Amino acid replacements in a minibinder designed against dual specificity phosphatase 29

The target was dual specificity phosphatase 29, with the sequence: MSSAQAEDEQDYETPSCYELQKHFTHGGVAYTHVNEVWPGVYIGNEETARDRYKLQTLGITHILNAAEGEWNSVDTGAEYYKDMQIHYYGVTAEDTPTFNISQYFYSAAEYIQQTLSDPHNKLLLHCVMGRSRSATLFLAFLMLQQRMSLLQAVEQLAHRRHICPNWGFLKQLRELDTHLQEERRRTHT

The starting minibinder had the sequence: MYRLVRVRLSEEEQERLKARVEALLDEIEREFGGEELSDDELLRQAQNIIASNNPKLKGFVLEKE

The predicted pose of the binder on its target:
């Protein structure tokens, strides 16, 4: 897919939010507490993030909490995981259409990539439900670090977990997709 | 127009939930009204956002009347 995919991307146009949403409903994947969505990466909900036994059983070494803070949040933090030898990175994001989650796209993608540079590491990426905030940041990782188009990233993730990013987040992902298309066209030619 | 389905809430809690839904629908229309967003998709968006921020409310459904 790599070289042929790059050539086909010249005809690619960023899908509308409506078109992207069809992929969320067509996957047929039932919602569960946690799924492995990529080698060494899990997306899960608040219950998973608080379940010390489950974290130990999965072998989680790193957590990205996409719902840190006091409002609309999972208030765990680094102290909660101190005795488990788990590295913690918190992102204060609200699951609302007007929240600027794109401010975290690059830093979250870098954290995920650095975590995965050691094949022994396993990352739990979570928010409250594991469907919107955490999914959005993982899609950004697929686009930035794995060089996927937004459509490819959504297809990849929706086959592994029932997700539903809000429309504002989808709009911000579409803006990233357009930016990356222009950047890659300039460097490719 | 919509109705709440599959709720296990008191009348007082349902009124507060409806107020949250209405405020959110207004926000979505204000920010994305130029998009071809159907009433069903507006309700789905509101439902998912509310559940994402209030785990105790997971399982309710908004249906267009």
């Amino acid at each position: 897919m790599s070289s042929a995919q790059a050539e086909d991307e010249q005809d690619y146009e960023t899908p509308s939010c409506y078109e992207l949403q069809k992929h969320f409903t067509h996957g047929g994947v039932a919602y569960t507490h946690v799924n492995e969505v990529w080698p060494g990466v899990y997306i899960g909900n608040e219950e998973t993030a608080r379940d010390r036994y489950k974290l130990q059983t999965l072998g989680i070494t790193h957590i990205l909490n996409a719902a840190e803070g006091e409002w609309n949040s999972v208030d765990t933090g680094a102290e909660y995981y101190k005795d488990m030898q788990i590295h913690y990175y918190g992102v204060t994001a609200e699951d609302t259409p007007t929240f600027n989650i794109s401010q975290y796209f690059y830093s979250a993608a870098e954290y995920i990539q650095q975590t995965l540079s050691d094949p022994h590491n396993k990352l739990l990426l979570h928010c409250v439900m594991g469907r919107s905030r955490s999914a959005t940041l993982f899609l950004a990782f697929l686009m930035l670090q794995q060089r996927m188009s937004l459509l490819q990233a959504v297809e990849q993730l929706a086959h592994r977990r029932h997700i539903c990013p809000n429309w504002g987040f989808l709009k911000q992902l579409r803006e990233l997709d357009t930016h990356l298309q222009e950047e890659r066209r300039r460097t490719h030619t | 127009m919509y109705r709440l389905v599959r709720v296990r809430l008191s009348e007082e809690e349902q009124e507060r939930l409806k107020a949250r839904v209405e405020a959110l629908l207004d926000e979505i229309e204000r920010e994305f009204g130029g998009e071809e967003l159907s009433d069903d998709e507006l309700l789905r968006q509101a439902q998912n956002i509310i559940a994402s921020n209030n785990p105790k409310l997971k399982g309710f459904v908004l249906e267009k009347e």

All structures and binding outcomes described here were computed, and none was measured.

The first mutant, I28L+N48D, had higher predicted affinity than the starting design. In binder helix 1, I28 had only grazed target P97, whereas L28 packed against it. In helix 2, N48 had been at the edge of contact with target R131 and C164, and D48 settled against C164. The pose shifted, so that binder S52 hydrogen-bonded to target R131 instead of D95, and binder Q45 exchanged its bond to the backbone of target W167 for bonds to Q21 and the W167 side chain. Leucine may have fitted the proline ring better, and aspartate may have suited the nearby arginine, but their effects were not separated. This mutant became the template, the best design so far and the basis for further replacements.

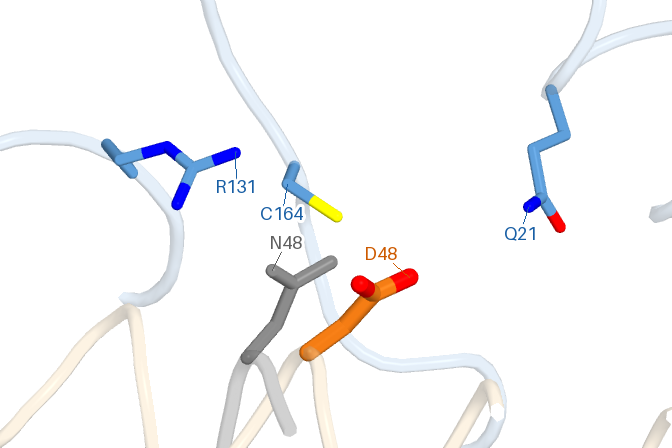
N48D near target Q21, R131 and C164, with the old side chain in gray, the new one in orange and target residues in blue. The close-ups each come from a single predicted structure, whose polar contacts are dashed; the text goes by what most predictions agree on, which may be fewer bonds.

L37M+R44Q ranked far worse than the template. Binder L37, in the loop between the helices, had rested on target W167, and R44 in helix 2 had lightly touched target Q21. The mutant could not be placed reliably on the target, leaving it unclear whether the more flexible methionine or the loss of positive charge mattered.

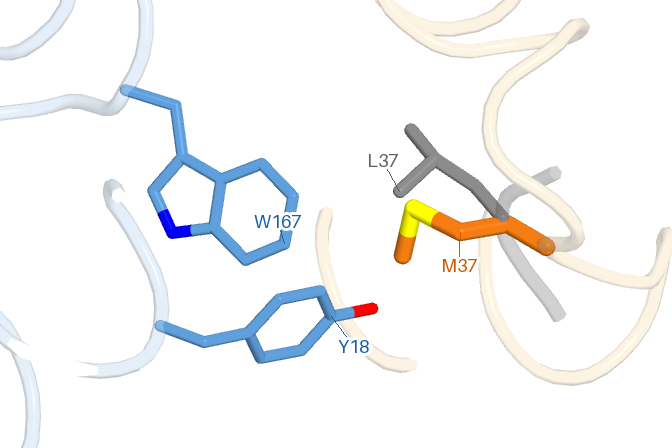
L37M with target Y18 and W167.

With Q14R+A23E, predicted affinity decreased sharply. Both replacements added charge to helix 1, at positions that had made no persistent contact with the target. No dependable pose emerged, and the template's contacts did not explain the loss.

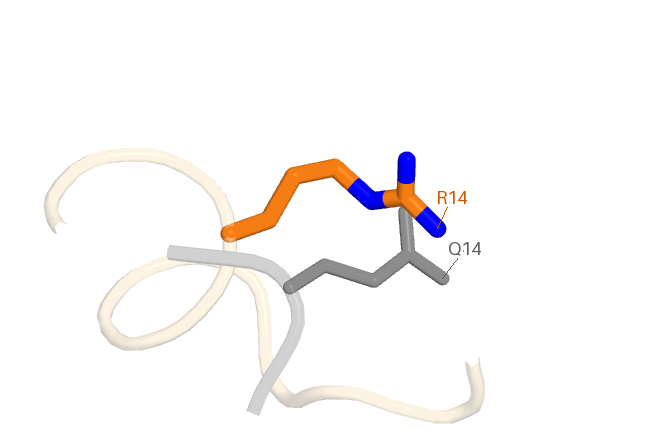
Q14R, with no target residue close enough to be drawn.

A23E+A51I was a much poorer predicted binder, and its position on the target was uncertain. Binder A23 had lain outside the interface, while A51 in helix 2 had brushed target M129 and R131. A bulkier, β-branched isoleucine might have fitted poorly there or weakened the helix, although A23E could also have been responsible.

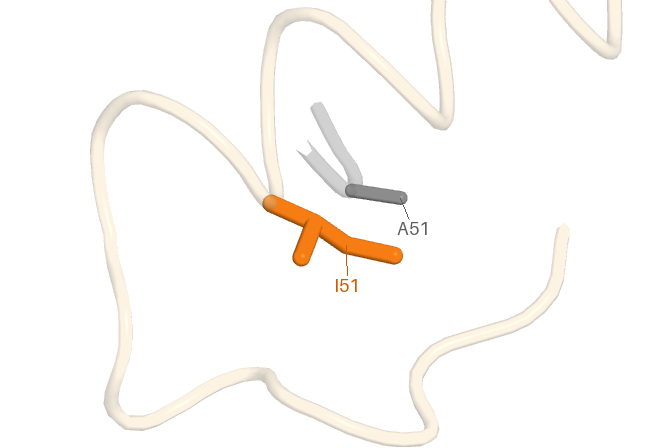
A51I, with no target residue within drawing range.

The combination L37M+A51I was predicted to be strongly deleterious. M37 still lay against target W167, and I51 kept only a marginal contact with target M129. The larger changes were in neighboring polar contacts: binder S52 switched from target R131 back to D95, and binder N53 lost its hydrogen bonds to the side chains of target D95 and R133, bonding to the D95 backbone instead. New packing of binder L24 on target P97 evidently did not compensate. Isoleucine may have disturbed the adjacent S52 and N53, but it was not tested alone.

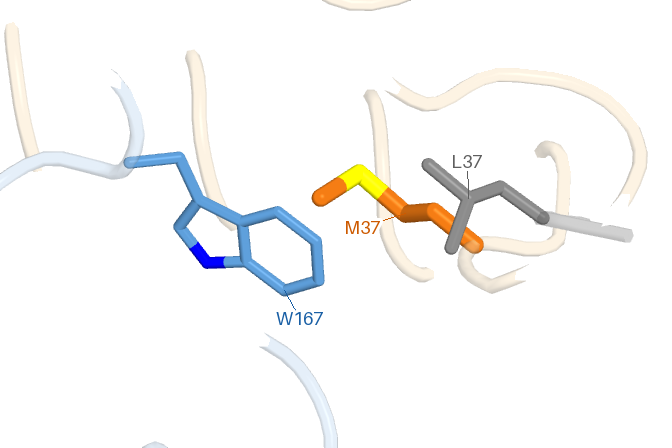
L37M beside target W167, with the template laid onto the mutant's pose.

Predicted affinity was far lower for K18R+L37P+R44F, which gave no trustworthy pose. In the template, K18 in helix 1 had no stable target contact, L37 packed against target W167, and R44 just reached target Q21. Proline could have reshaped the loop and removed the packing on tryptophan, and phenylalanine placed a nonpolar ring near a polar partner. Neither possibility was isolated.

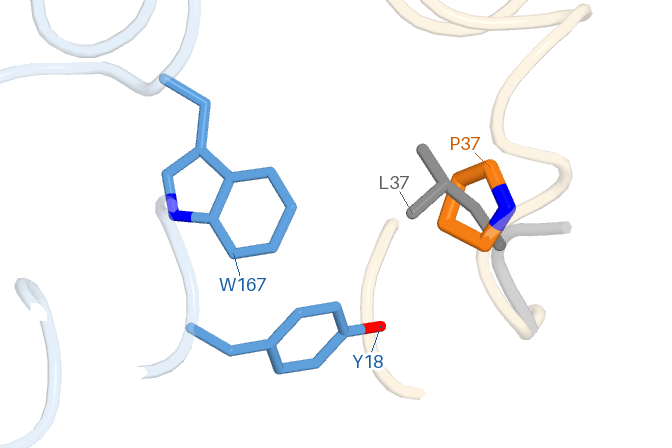
L37P near target Y18 and W167, with the mutant laid onto the template's pose.

A51I+F60L ranked much worse than the template, with no well-defined binding mode. Binder A51 had only skimmed target M129 and R131, and F60, in the loop after helix 2, had not consistently touched the target. The result again suggested that isoleucine was unsuitable at position 51, although removing the aromatic ring at position 60 might have affected the binder's own fold.

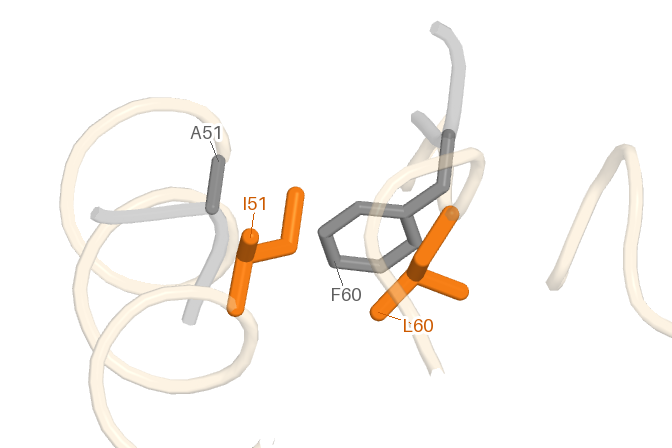
A51I and F60L, with no target residue near enough to be shown.

F32M+S52W caused a large decrease in predicted affinity. Binder F32 in helix 1 had packed against target W167 and G168, and S52 had hydrogen-bonded to target R131. The mutant's contacts could not be assigned with confidence. Methionine lacked the flat ring that had covered the tryptophan and glycine, and a tryptophan was probably too large for the polar site occupied by serine, so either replacement could have sufficed.

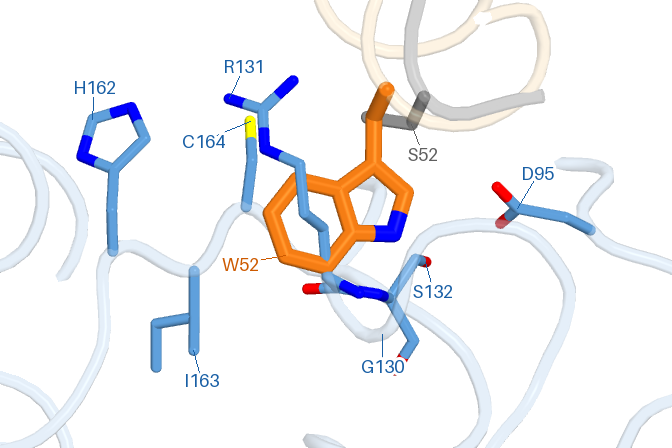
S52W laid onto the template's pose, among target residues including D95, R131, S132 and C164.

The triple mutant L37M+A51I+F60L was a far poorer predicted binder. It altered the side chain resting on target W167, the alanine bordering target M129 and R131, and a loop residue outside the interface, and it yielded no reliable complex. A51I had thus accompanied a large loss in several backgrounds, which strengthened the case against it without isolating it.

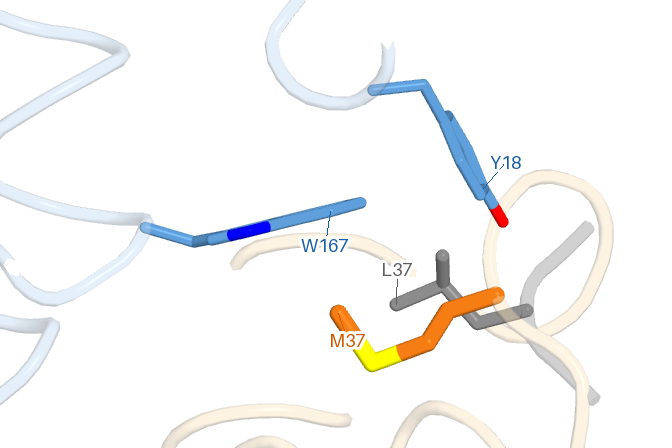
L37M with target Y18 and W167, after superposing the mutant on the template's pose.

For R20K+R44P, predicted affinity was much lower. Both binder arginines had been peripheral, R20 in helix 1 grazing target N72, D95 and T96, and R44 grazing target Q21. The mutant's pose remained unresolved. Lysine preserved the charge at position 20, whereas proline lacks the backbone NH used in helical hydrogen bonds, making distortion of helix 2 a plausible but unproven cause.

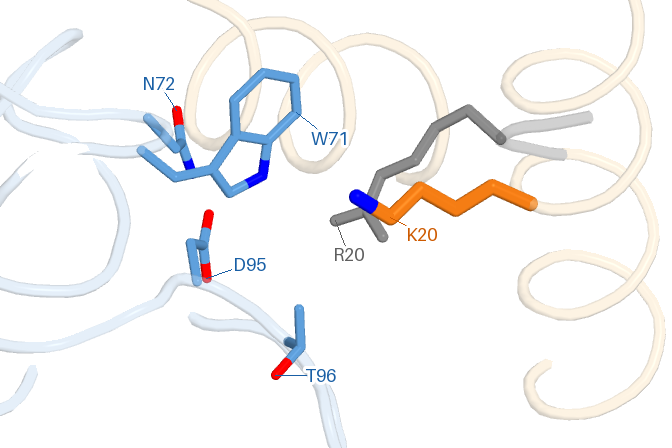
R20K with target W71, N72, D95 and T96.

L37M+R44Q+G59D increased predicted affinity, and all three replacements entered the template. M37 packed against target W167 as leucine had, Q44 gave up the faint contact with target Q21, and binder Q45 lost its hydrogen bond to the W167 side chain. Because L37M+R44Q had ranked far worse on the same template, the reversal was attributable to G59D in this background. The contacts did not explain it, since neither glycine nor aspartate at this loop position steadily engaged the target. Aspartate may have restricted the loop's flexibility or favorably altered the binder's charge.

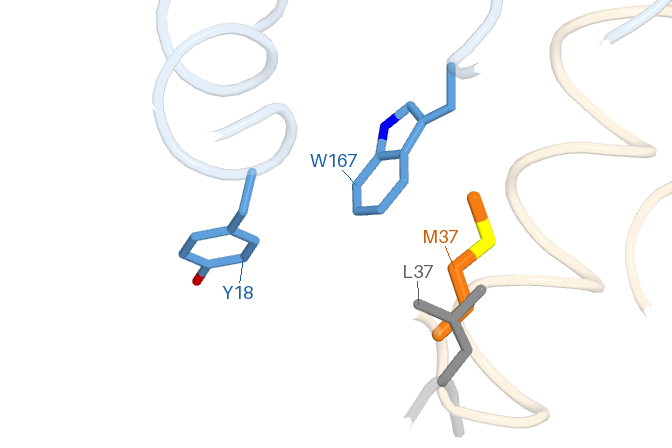
L37M alongside target Y18 and W167.

E27N+N53Y ranked far below the new template. Binder E27 in helix 1 had packed against target P97 and T98 and hydrogen-bonded to the backbone and side chain of T98. Binder N53 in helix 2 had nestled against target N72 and D95, bonding to D95 and R133. No convincing pose was obtained for the mutant. Asparagine was possibly too short to reproduce the glutamate's bonds, and tyrosine too bulky to stand in for a compact amide.

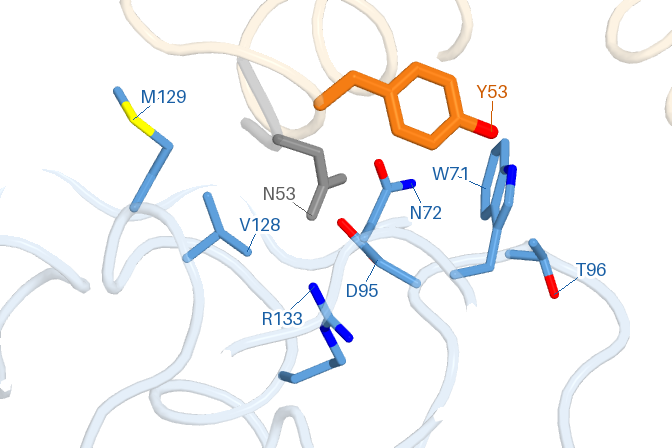
N53Y laid onto the template's pose, with surrounding target residues including N72, D95, M129 and R133.

L4I+L42A was predicted to be beneficial and was carried forward into the template. Neither binder position 4, in the first strand, nor position 42, in helix 2, made lasting contact with the target before or after replacement, so the interface offered no explanation. An effect on the binder's fold was conceivable, as isoleucine favors strands and alanine favors helices.

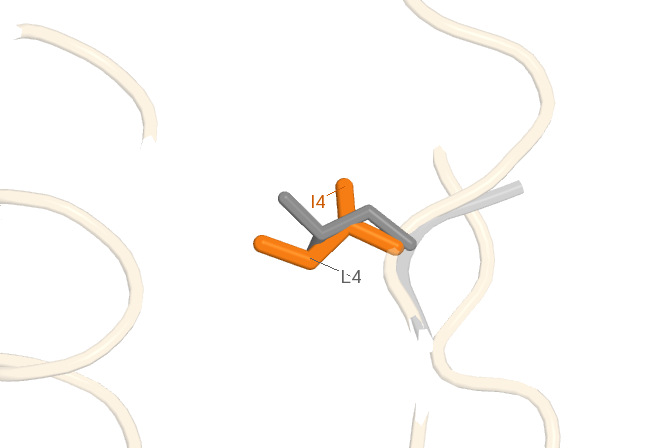
L4I, with no target residue close enough to appear.

Predicted affinity fell steeply with R30Y+E31Y, both in helix 1. Binder R30 had lightly touched target T98, and Y30 made no regular contact. The tyrosine at binder position 31 still packed against T98 but could not retain the glutamate's salt bridge to target K171. Binder E27 also lost its packing on target P97, while binder E41 gained contact with target W167. Loss of the charge pair was a likely contributor, though the two replacements were not examined separately.

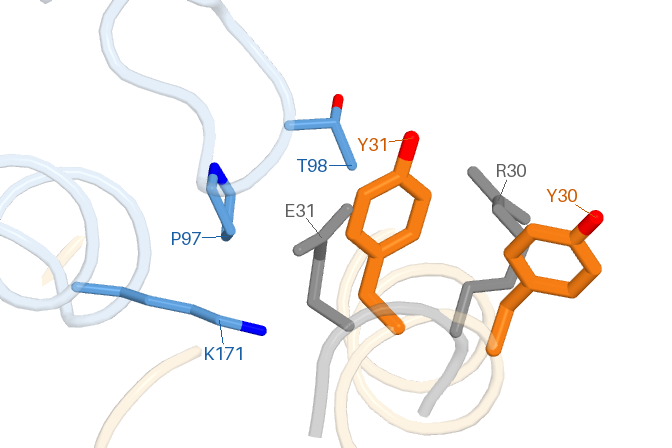
R30Y and E31Y with target P97, T98 and K171.

F32A+Q45E+N53K had far lower predicted affinity than the template and could not be positioned with confidence. Binder F32 had covered target W167, G168 and K171, a surface that alanine was too small to span. Binder Q45 had packed against W167 and bonded to its backbone and to target Q21, and glutamate removed the side chain's ability to donate hydrogen bonds. Binder N53 had bridged target D95 and R133, where a longer, positive lysine might have been repelled by the arginine. Each replacement could have contributed.

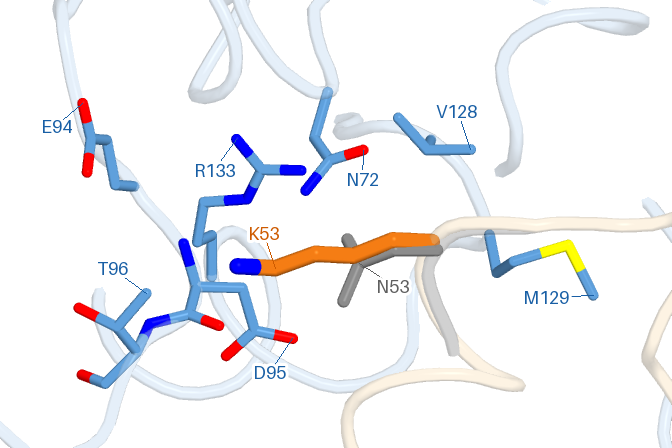
N53K laid onto the template's pose, near target residues including N72, E94, D95 and R133.

The best design overall was L4I+I28L+L37M+L42A+R44Q+N48D+G59D, which ranked far better than the starting design and had a confidently predicted interface. Its sequence was: MYRIVRVRLSEEEQERLKARVEALLDELEREFGGEEMSDDEALQQAQDIIASNNPKLKDFVLEKE

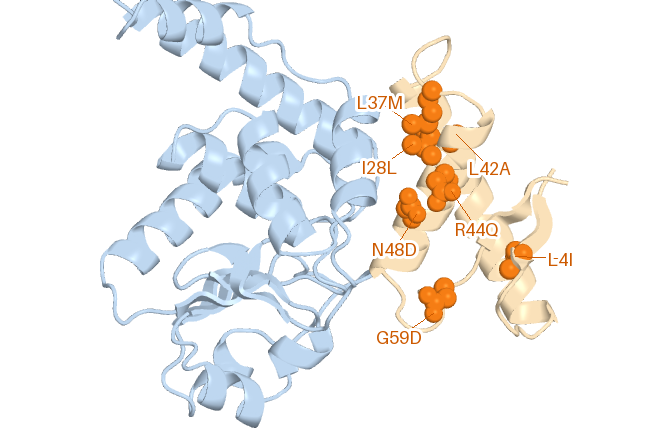
The final complex, with the target in pale blue, the binder in pale orange and side chains that differ from the start as orange spheres.

Taken together, the predictions favored nonpolar packing around target P97 and W167. Binder L28 and I49 supplied aliphatic side chains against P97, with I49 also reaching target N166, while aromatic F32 and the loop residue M37 lay against W167. Around these, the preferred design had glutamates at binder positions 27 and 31 for target T98 and K171, glutamine at 45 for Q21 and the W167 backbone, and aspartate at 48 against C164. Small polar side chains were favored at binder positions 52 and 53, with serine bonding to target R131 and asparagine to D95 and R133. Binder P55 and K58, which were never varied, added packing on target M129.

The predictions disfavored mutants with larger side chains at binder positions 51 to 53, proline at 37 or 44, glutamate at 23, or loss of the F32 ring or either interface glutamate, although all of this evidence came from combined replacements. Positions outside the interface also mattered to predicted affinity, as G59D and L4I+L42A showed, so the models favored preserving the polar contacts while exploring the scaffold that supported them.